User: The target is peptide methionine sulfoxide reductase from Alphaproteobacteria.

Target sequence: MSDRVEAFLAGLGRLPKGYSEGNHAGRRYGVTLAGSGDGRRRWLYAEELGGSGRISCNIYLDREGKALLRPCEMPLDKVIDFVLGFRAG

Starting minibinder sequence: NRMAEVLEKFFSKIEEAIDETGGDVEKVKKVFKKEMKKALDKLPEKDRKYAKRMLDDQLKNLPDYIELYLPYKQ

Here is the predicted structure of the unmutated complex.
Amino acid sequence: MSDRVEAFLAGLGRLPKGYSEGNHAGRRYGVTLAGSGDGRRRWLYAEELGGSGRISCNIYLDREGKALLRPCEMPLDKVIDFVLGFRAG
Amino acid sequence: NRMAEVLEKFFSKIEEAIDETGGDVEKVKKVFKKEMKKALDKLPEKDRKYAKRMLDDQLKNLPDYIELYLPYKQ
């Protein structure tokens, strides 16, 4: 697992469940973190407020606990960069 | 957080449908649409447009979600 993926997962873990707002690269986003009760399946969705920015990614743990990251019609680096640079509040 | 509560229940219902149908995409899609309407009704009006866009996005990716869920369950 790459250092960037580990940092992404740590950043994801700092987000509150459900809807929250914050900033990324000087732009305001509404962000939603959803998932199964056991935490093995998560879904990250975000929209830029007043703009067209969008993030969507499913995150799954396999049987061995390894993360599988599945961006939804976007590059994985876009999703990782978003989470690493997103500041809630 | 109302969104968190609503989405947790929604997510649970979709997984139940995947389990019950063996991952039949069209059957799960029908349940997804039904549960989406219920979930939106539970949210404050100010949140419904955003939530609908979010859930419509996830509906497009439902086959991938089913694919990820089934191996995990095994």
């Amino acid at each position: 697992m790459s250092d960037r993926v580990e940092a992404f997962l740590a950043g994801l873990g700092r987000l509150p469940k459900g809807y929250s707002e914050g900033n990324h690269a000087g732009r305001r986003y509404g962000v939603t973190l959803a998932g199964s009760g056991d935490g093995r399946r998560r879904w990250l969705y975000a929209e830029e407020l007043g703009g067209s920015g969008r993030i969507s990614c499913n995150i799954y743990l396999d049987r061995e606990g390894k993360a599988l990251l599945r961006p939804c019609e976007m590059p994985l680096d876009k999703v990782i960069d978003f989470v690493l640079g997103f500041r809630a509040g | 957080n109302r969104m968190a509560e609503v989405l947790e229940k929604f997510f649970s219902k979709i997984e139940e449908a995947i389990d019950e149908t063996g991952g039949d995409v069209e059957k799960v899609k029908k349940v997804f649409k039904k549960e989406m309407k219920k979930a939106l009704d539970k949210l404050p009006e100010k949140d419904r447009k955003y939530a609908k866009r979010m859930l419509d996005d996830q509906l497009k990716n439902l086959p991938d979600y089913i694919e990820l869920y089934l191996p995990y369950k095994q």

Expert: Every structure and effect on binding described here is a computed prediction, not a measurement.

User: Would you expect the first trial, F11->N, to loosen this binder's hold on the target?

Expert: Yes, the predicted hold loosens. Binder F11, in helix 1, rests against target G35, S36 and R41. Asparagine hydrogen-bonds to R41 and touches target W43, but the binder shifts, and its D64 loses a salt bridge to target R70. The ring probably helps seat the helix. The starting design remains the baseline.

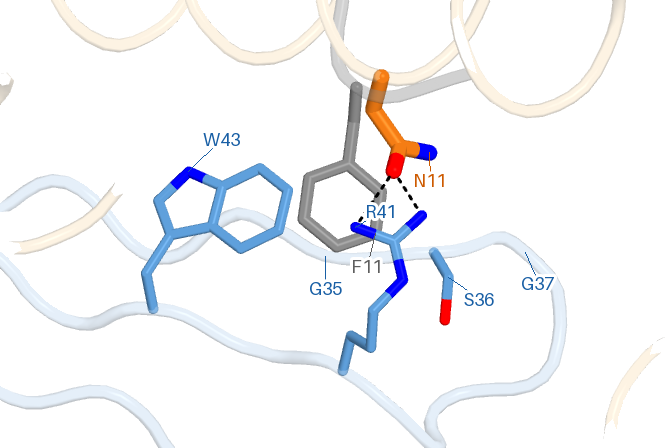
F11->N near target S36, R41 and W43, with the old side chain gray, the new one orange and target residues blue. Only one of the repeated predictions is pictured each time, with dashes for its possible hydrogen bonds; the discussion ignores those that don't recur across predictions.

User: Is Y69->E harmful or helpful?

Expert: Neither, according to the prediction. In helix 3, binder Y69 leans on target R41, and glutamate replaces that packing with a salt bridge. The trade appears even, and the baseline stays.

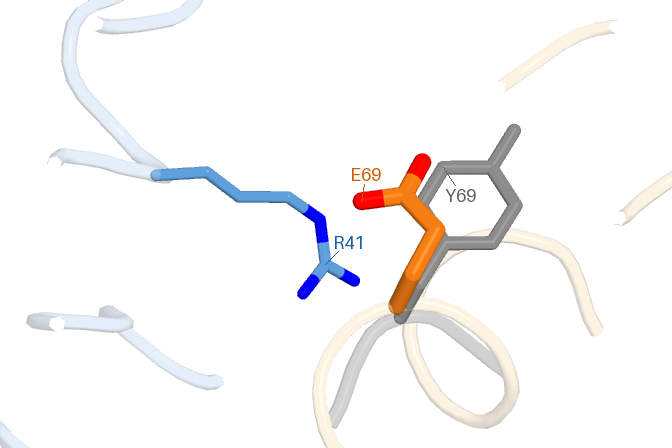
Y69->E beside target R41.

User: Tell me whether the variant with E8->Y and F11->E gains or loses predicted affinity.

Expert: It loses a great deal of predicted affinity. Binder E8 only grazes target G37, whereas Y8 lies against A34 and G35. Binder E11 trades the ring's packing on target G35 and R41 for an R41 salt bridge and contact with W43. However, the binder's N-terminal end loses contacts with target K17, G18 and Y19, and its E15 sits near the like-charged target D38. Removing F11 may again be costly, though the pair prevents assigning blame. Neither substitution is kept.

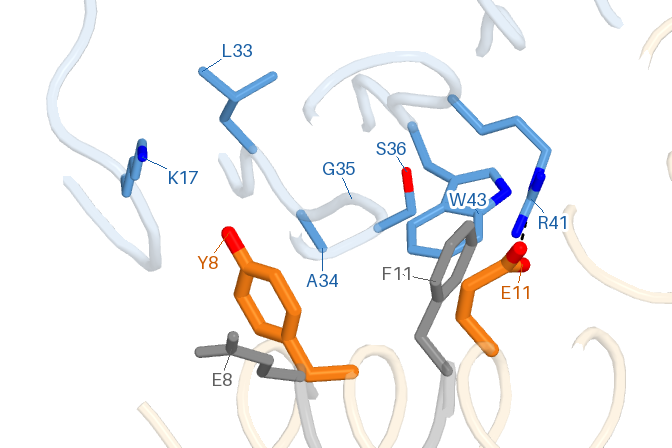
E8->Y and F11->E with target A34, G35, S36, R41 and W43.

User: Does Y69->Q undermine what the baseline already does well?

Expert: No, it keeps pace in the prediction. Glutamine hardly reaches target R41, where tyrosine packs, and binder F11 also loses touch with that arginine. Close packing there seems dispensable. The baseline retains Y69.

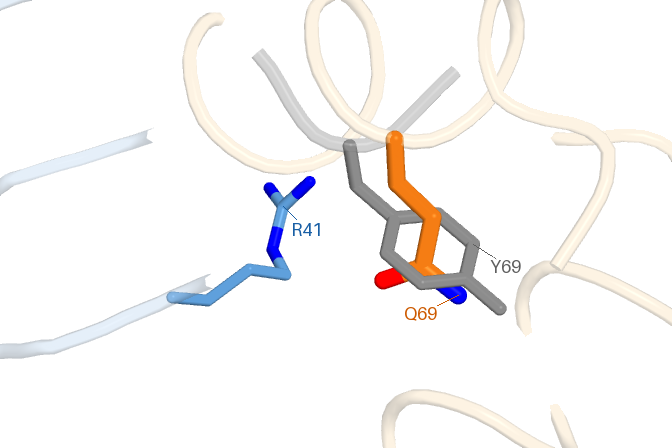
Y69->Q beside target R41.

User: Would you expect R53->V with K73->H to loosen the hold?

Expert: Yes, the modelled hold loosens, so both are dropped. Binder R53 packs against target E47 and forms a salt bridge with it, which short, neutral valine cannot do. Binder position 73 only brushes the target, at Y60 before and R63 after. The lost charge pair is the likelier cause, though it is not isolated.

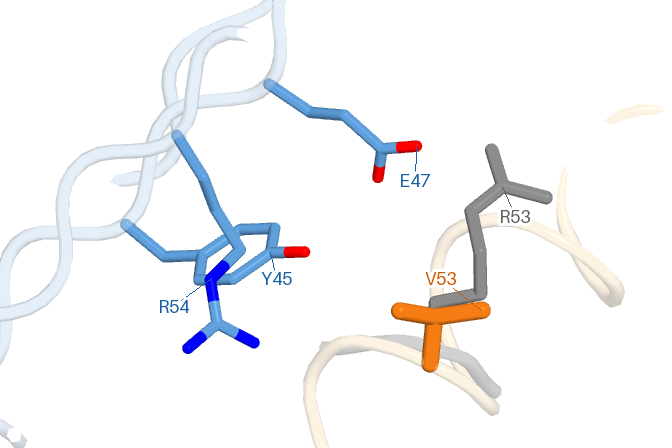
R53->V near target Y45 and E47.

User: Is E15->Y with M54->R harmful or helpful?

Expert: Very harmful, the prediction suggests. In the baseline, binder M54 nestles against target T32, W43 and Y45, while binder E15 skims target S36 and R41. The variant cannot be placed reliably, so there are no new contacts to interpret. Burying a charge against that largely aromatic patch is plausibly costly, but E15->Y may contribute. Neither carries forward.

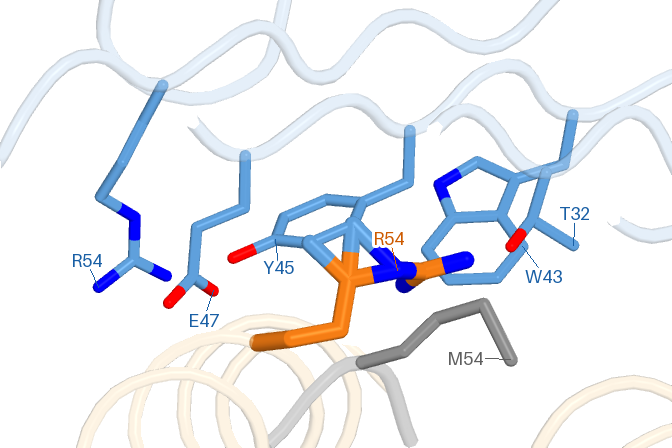
M54->R with target T32, W43 and Y45.

User: Tell me whether N1->R with L68->V gains or loses computed affinity.

Expert: It loses computed affinity and is set aside. Binder N1 touches target G18 and hydrogen-bonds to the Y19 backbone, whereas arginine scarcely reaches Y19. Binder L68 spans target Y60 and R70, but the shorter valine reaches only Y60, and binder D64 loses its bridge to R70. Either substitution could be responsible.

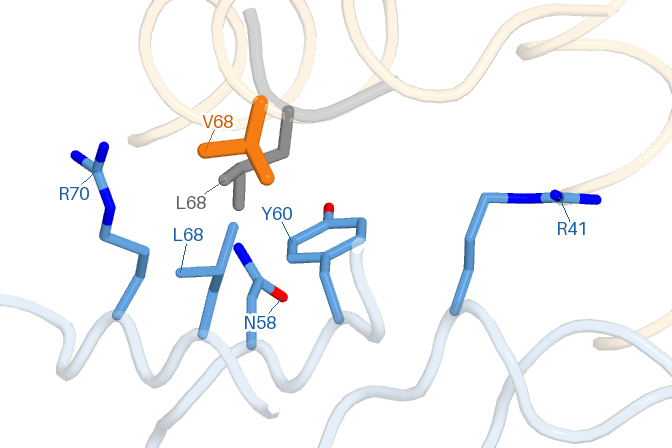
Binder L68->V near target Y60 and R70.

User: Does D57->A undermine the baseline's strengths?

Expert: No, it is predicted to keep pace. Alanine preserves binder D57's packing against target Y45 but gives up its hydrogen bond to S56, suggesting that this bond adds little. The baseline stands.

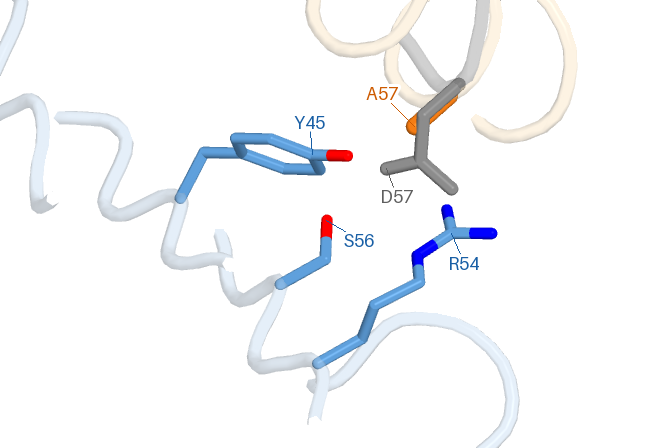
D57->A with target Y45, R54 and S56.

User: Would you expect Y50->H to loosen the binder's grip?

Expert: No, the predicted grip tightens greatly. Both rings sit against target Y19, T32, Y45 and E47 and hydrogen-bond to T32. Histidine gives up a bond to the T32 backbone and adds one to E47. Other contacts rearrange too, with binder F11 gaining target A34 and binder Y65 gaining target W43. A smaller polar side chain may fit this site more comfortably and let both helices settle. This variant becomes the baseline.

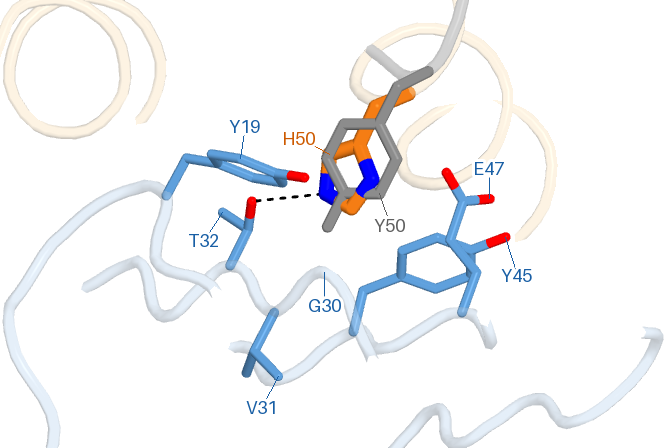
Y50->H among target Y19, T32, Y45 and E47.

User: Is R53->K with M54->L harmful or helpful?

Expert: Apparently neither, as modelled. Lysine preserves arginine's contact with target Y45 and its salt bridge to E47. Leucine retains methionine's packing against target T32 and Y45, though it misses W43. Conserving charge and hydrophobicity seems sufficient, but the pair is not adopted.

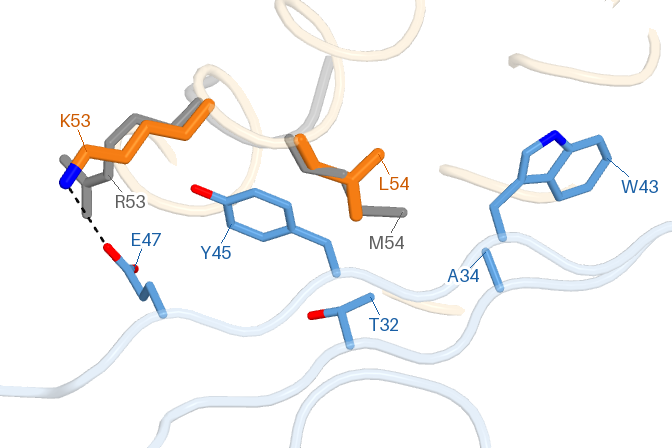
R53->K and M54->L with target T32, W43, Y45 and E47.

User: Tell me whether the D57->E variant gains or loses expected affinity.

Expert: Neither; expected affinity is about the same. In this baseline, binder D57 touches target Y45, forms a salt bridge with target R54 and hydrogen-bonds to S56. The longer glutamate keeps only the packing, again suggesting that those polar links are optional. D57 stays.

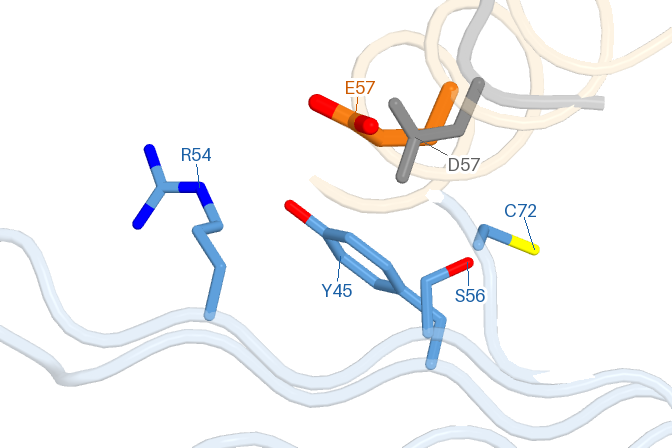
D57->E near target Y45, R54 and S56.

User: Does N1->M with M54->F undermine what the baseline does well?

Expert: No, the pair builds on it, improving predicted binding. Binder N1 touches target G18, while M1 makes no lasting contact. Binder F54 keeps methionine's contacts with target T32, W43 and Y45 and adds A34. The broad ring plausibly fills this patch better, although neither substitution is tested alone. Both enter the baseline.

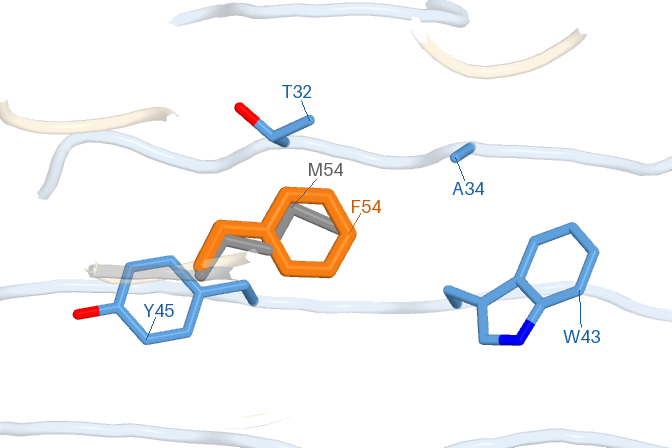
M54->F against target T32, A34, W43 and Y45.

User: Would you expect M3->V to loosen the hold?

Expert: Yes, the computed hold loosens sharply. Binder M3 lies against target G18 and Y19, whereas valine meets Y45 in a shifted pose. Binder A4 loses target K17, and binder L7 and F11 both lose target A34. Methionine's long, flexible chain seems to keep helix 1 in register, and the baseline retains it.

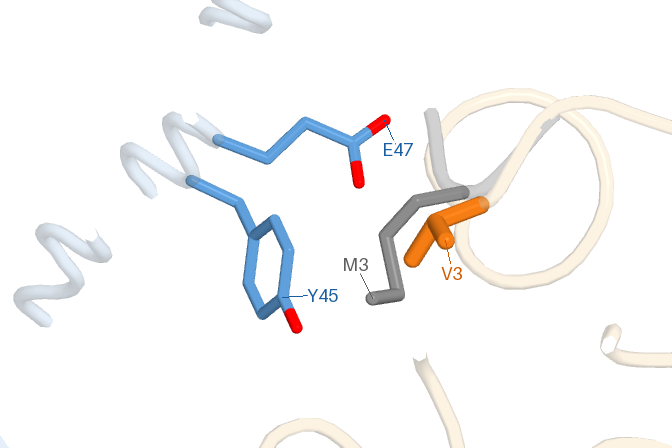
M3->V near target Y45 and E47, with the old binder laid onto the new pose.

User: Is R53->W harmful or helpful?

Expert: Markedly harmful, by the prediction. Tryptophan rests on target E47 and L49, giving up arginine's E47 salt bridge and Y45 contact. Binder H50 also loses its contacts with target T32 and Y45. Together with the valine and lysine variants, this suggests that positive charge matters here. R53 stays.

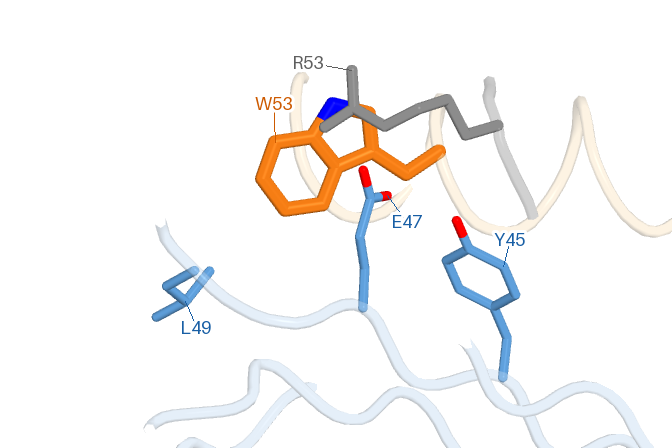
R53->W with target Y45, E47 and L49.

User: Tell me whether the Y65->M variant gains or loses modelled affinity.

Expert: Neither; modelled affinity is essentially unchanged. Binder Y65 leans on target W43, while methionine only skims W43, N58 and Y60. Binder H50 loses the same contacts as in the previous trial, so their loss alone probably does not explain that drop. The baseline keeps Y65.

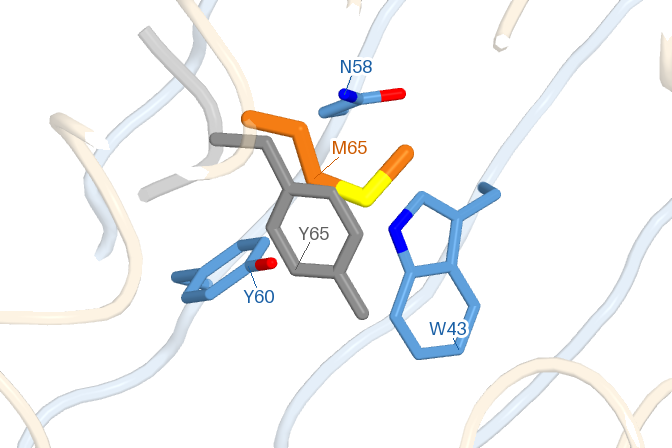
Y65->M near target W43, N58 and Y60.

User: Does H50->F undermine the baseline's fit to the target?

Expert: Yes, it is predicted to undermine it severely. Phenylalanine keeps histidine's packing partners and adds target G30 and V31, but cannot hydrogen-bond to T32 or E47. As with tyrosine, a larger ring may crowd this partly polar site. H50 is retained.

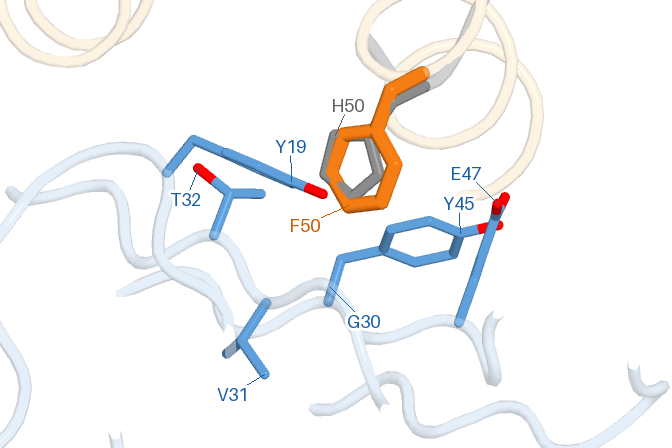
H50->F among target Y19, G30, V31, T32, Y45 and E47.

User: Would you expect L68->M to loosen the binder's hold?

Expert: No, it tightens the predicted hold. Methionine keeps leucine's contacts with target Y60 and R70 and also reaches the target's own L68. A longer, more flexible hydrophobic chain probably covers this surface better. The substitution joins the baseline.

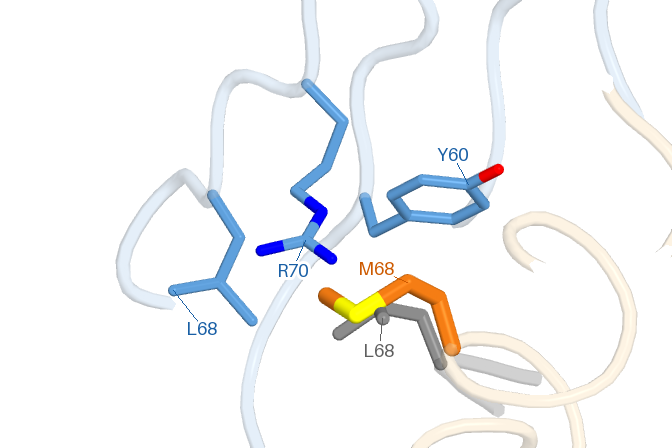
Binder L68->M against target Y60, L68 and R70.

User: Is H50->N harmful or helpful?

Expert: Neither, going by the prediction. Asparagine touches only target Y19, losing histidine's other packing and its hydrogen bonds to T32 and E47. The contacts do not explain this tolerance, but it suggests that modest size and polarity matter more than those particular bonds. The baseline keeps H50.

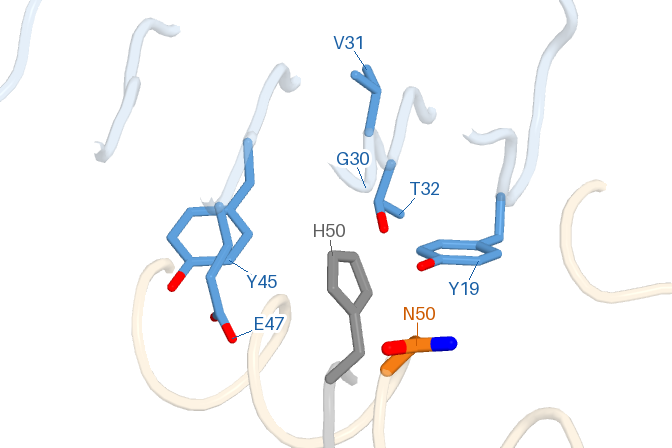
H50->N with target Y19, T32, Y45 and E47.

User: Which design ranks best overall?

Expert: The one carrying N1->M, Y50->H, M54->F and L68->M, which is predicted to bind far better than the starting design, with a confidently modelled interface.

Its sequence: MRMAEVLEKFFSKIEEAIDETGGDVEKVKKVFKKEMKKALDKLPEKDRKHAKRFLDDQLKNLPDYIEMYLPYKQ

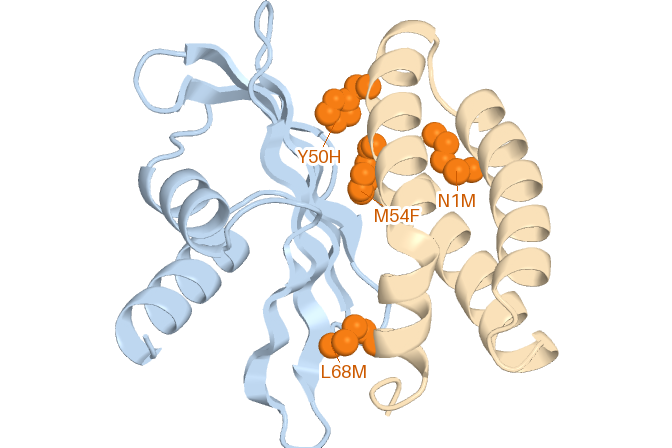
The whole final complex, with the target pale blue, the binder pale orange and side chains that differ from the start as orange spheres.

User: What does this target want from a binder?

Expert: The predictions favor two helices laid across the target's strands and adjoining loops. On binder helix 3, they favor a compact polar residue at 50, histidine or asparagine, and a positive charge at 53 facing target E47. Position 54 appears to suit a hydrophobic side chain against target W43 and Y45, possibly phenylalanine best, though that evidence comes from paired substitutions. At 68, methionine is favored for the patch formed by target Y60, L68 and R70. On helix 1, the long M3 and aromatic F11 seem to maintain the pose. Binder positions 57, 65 and 69 tolerate the substitutions tried.

The predictions argue against tyrosine or phenylalanine at 50, uncharged replacements at 53, a short branched residue at 3, a polar residue at 11 and, less certainly, a charge at 54 or valine at 68.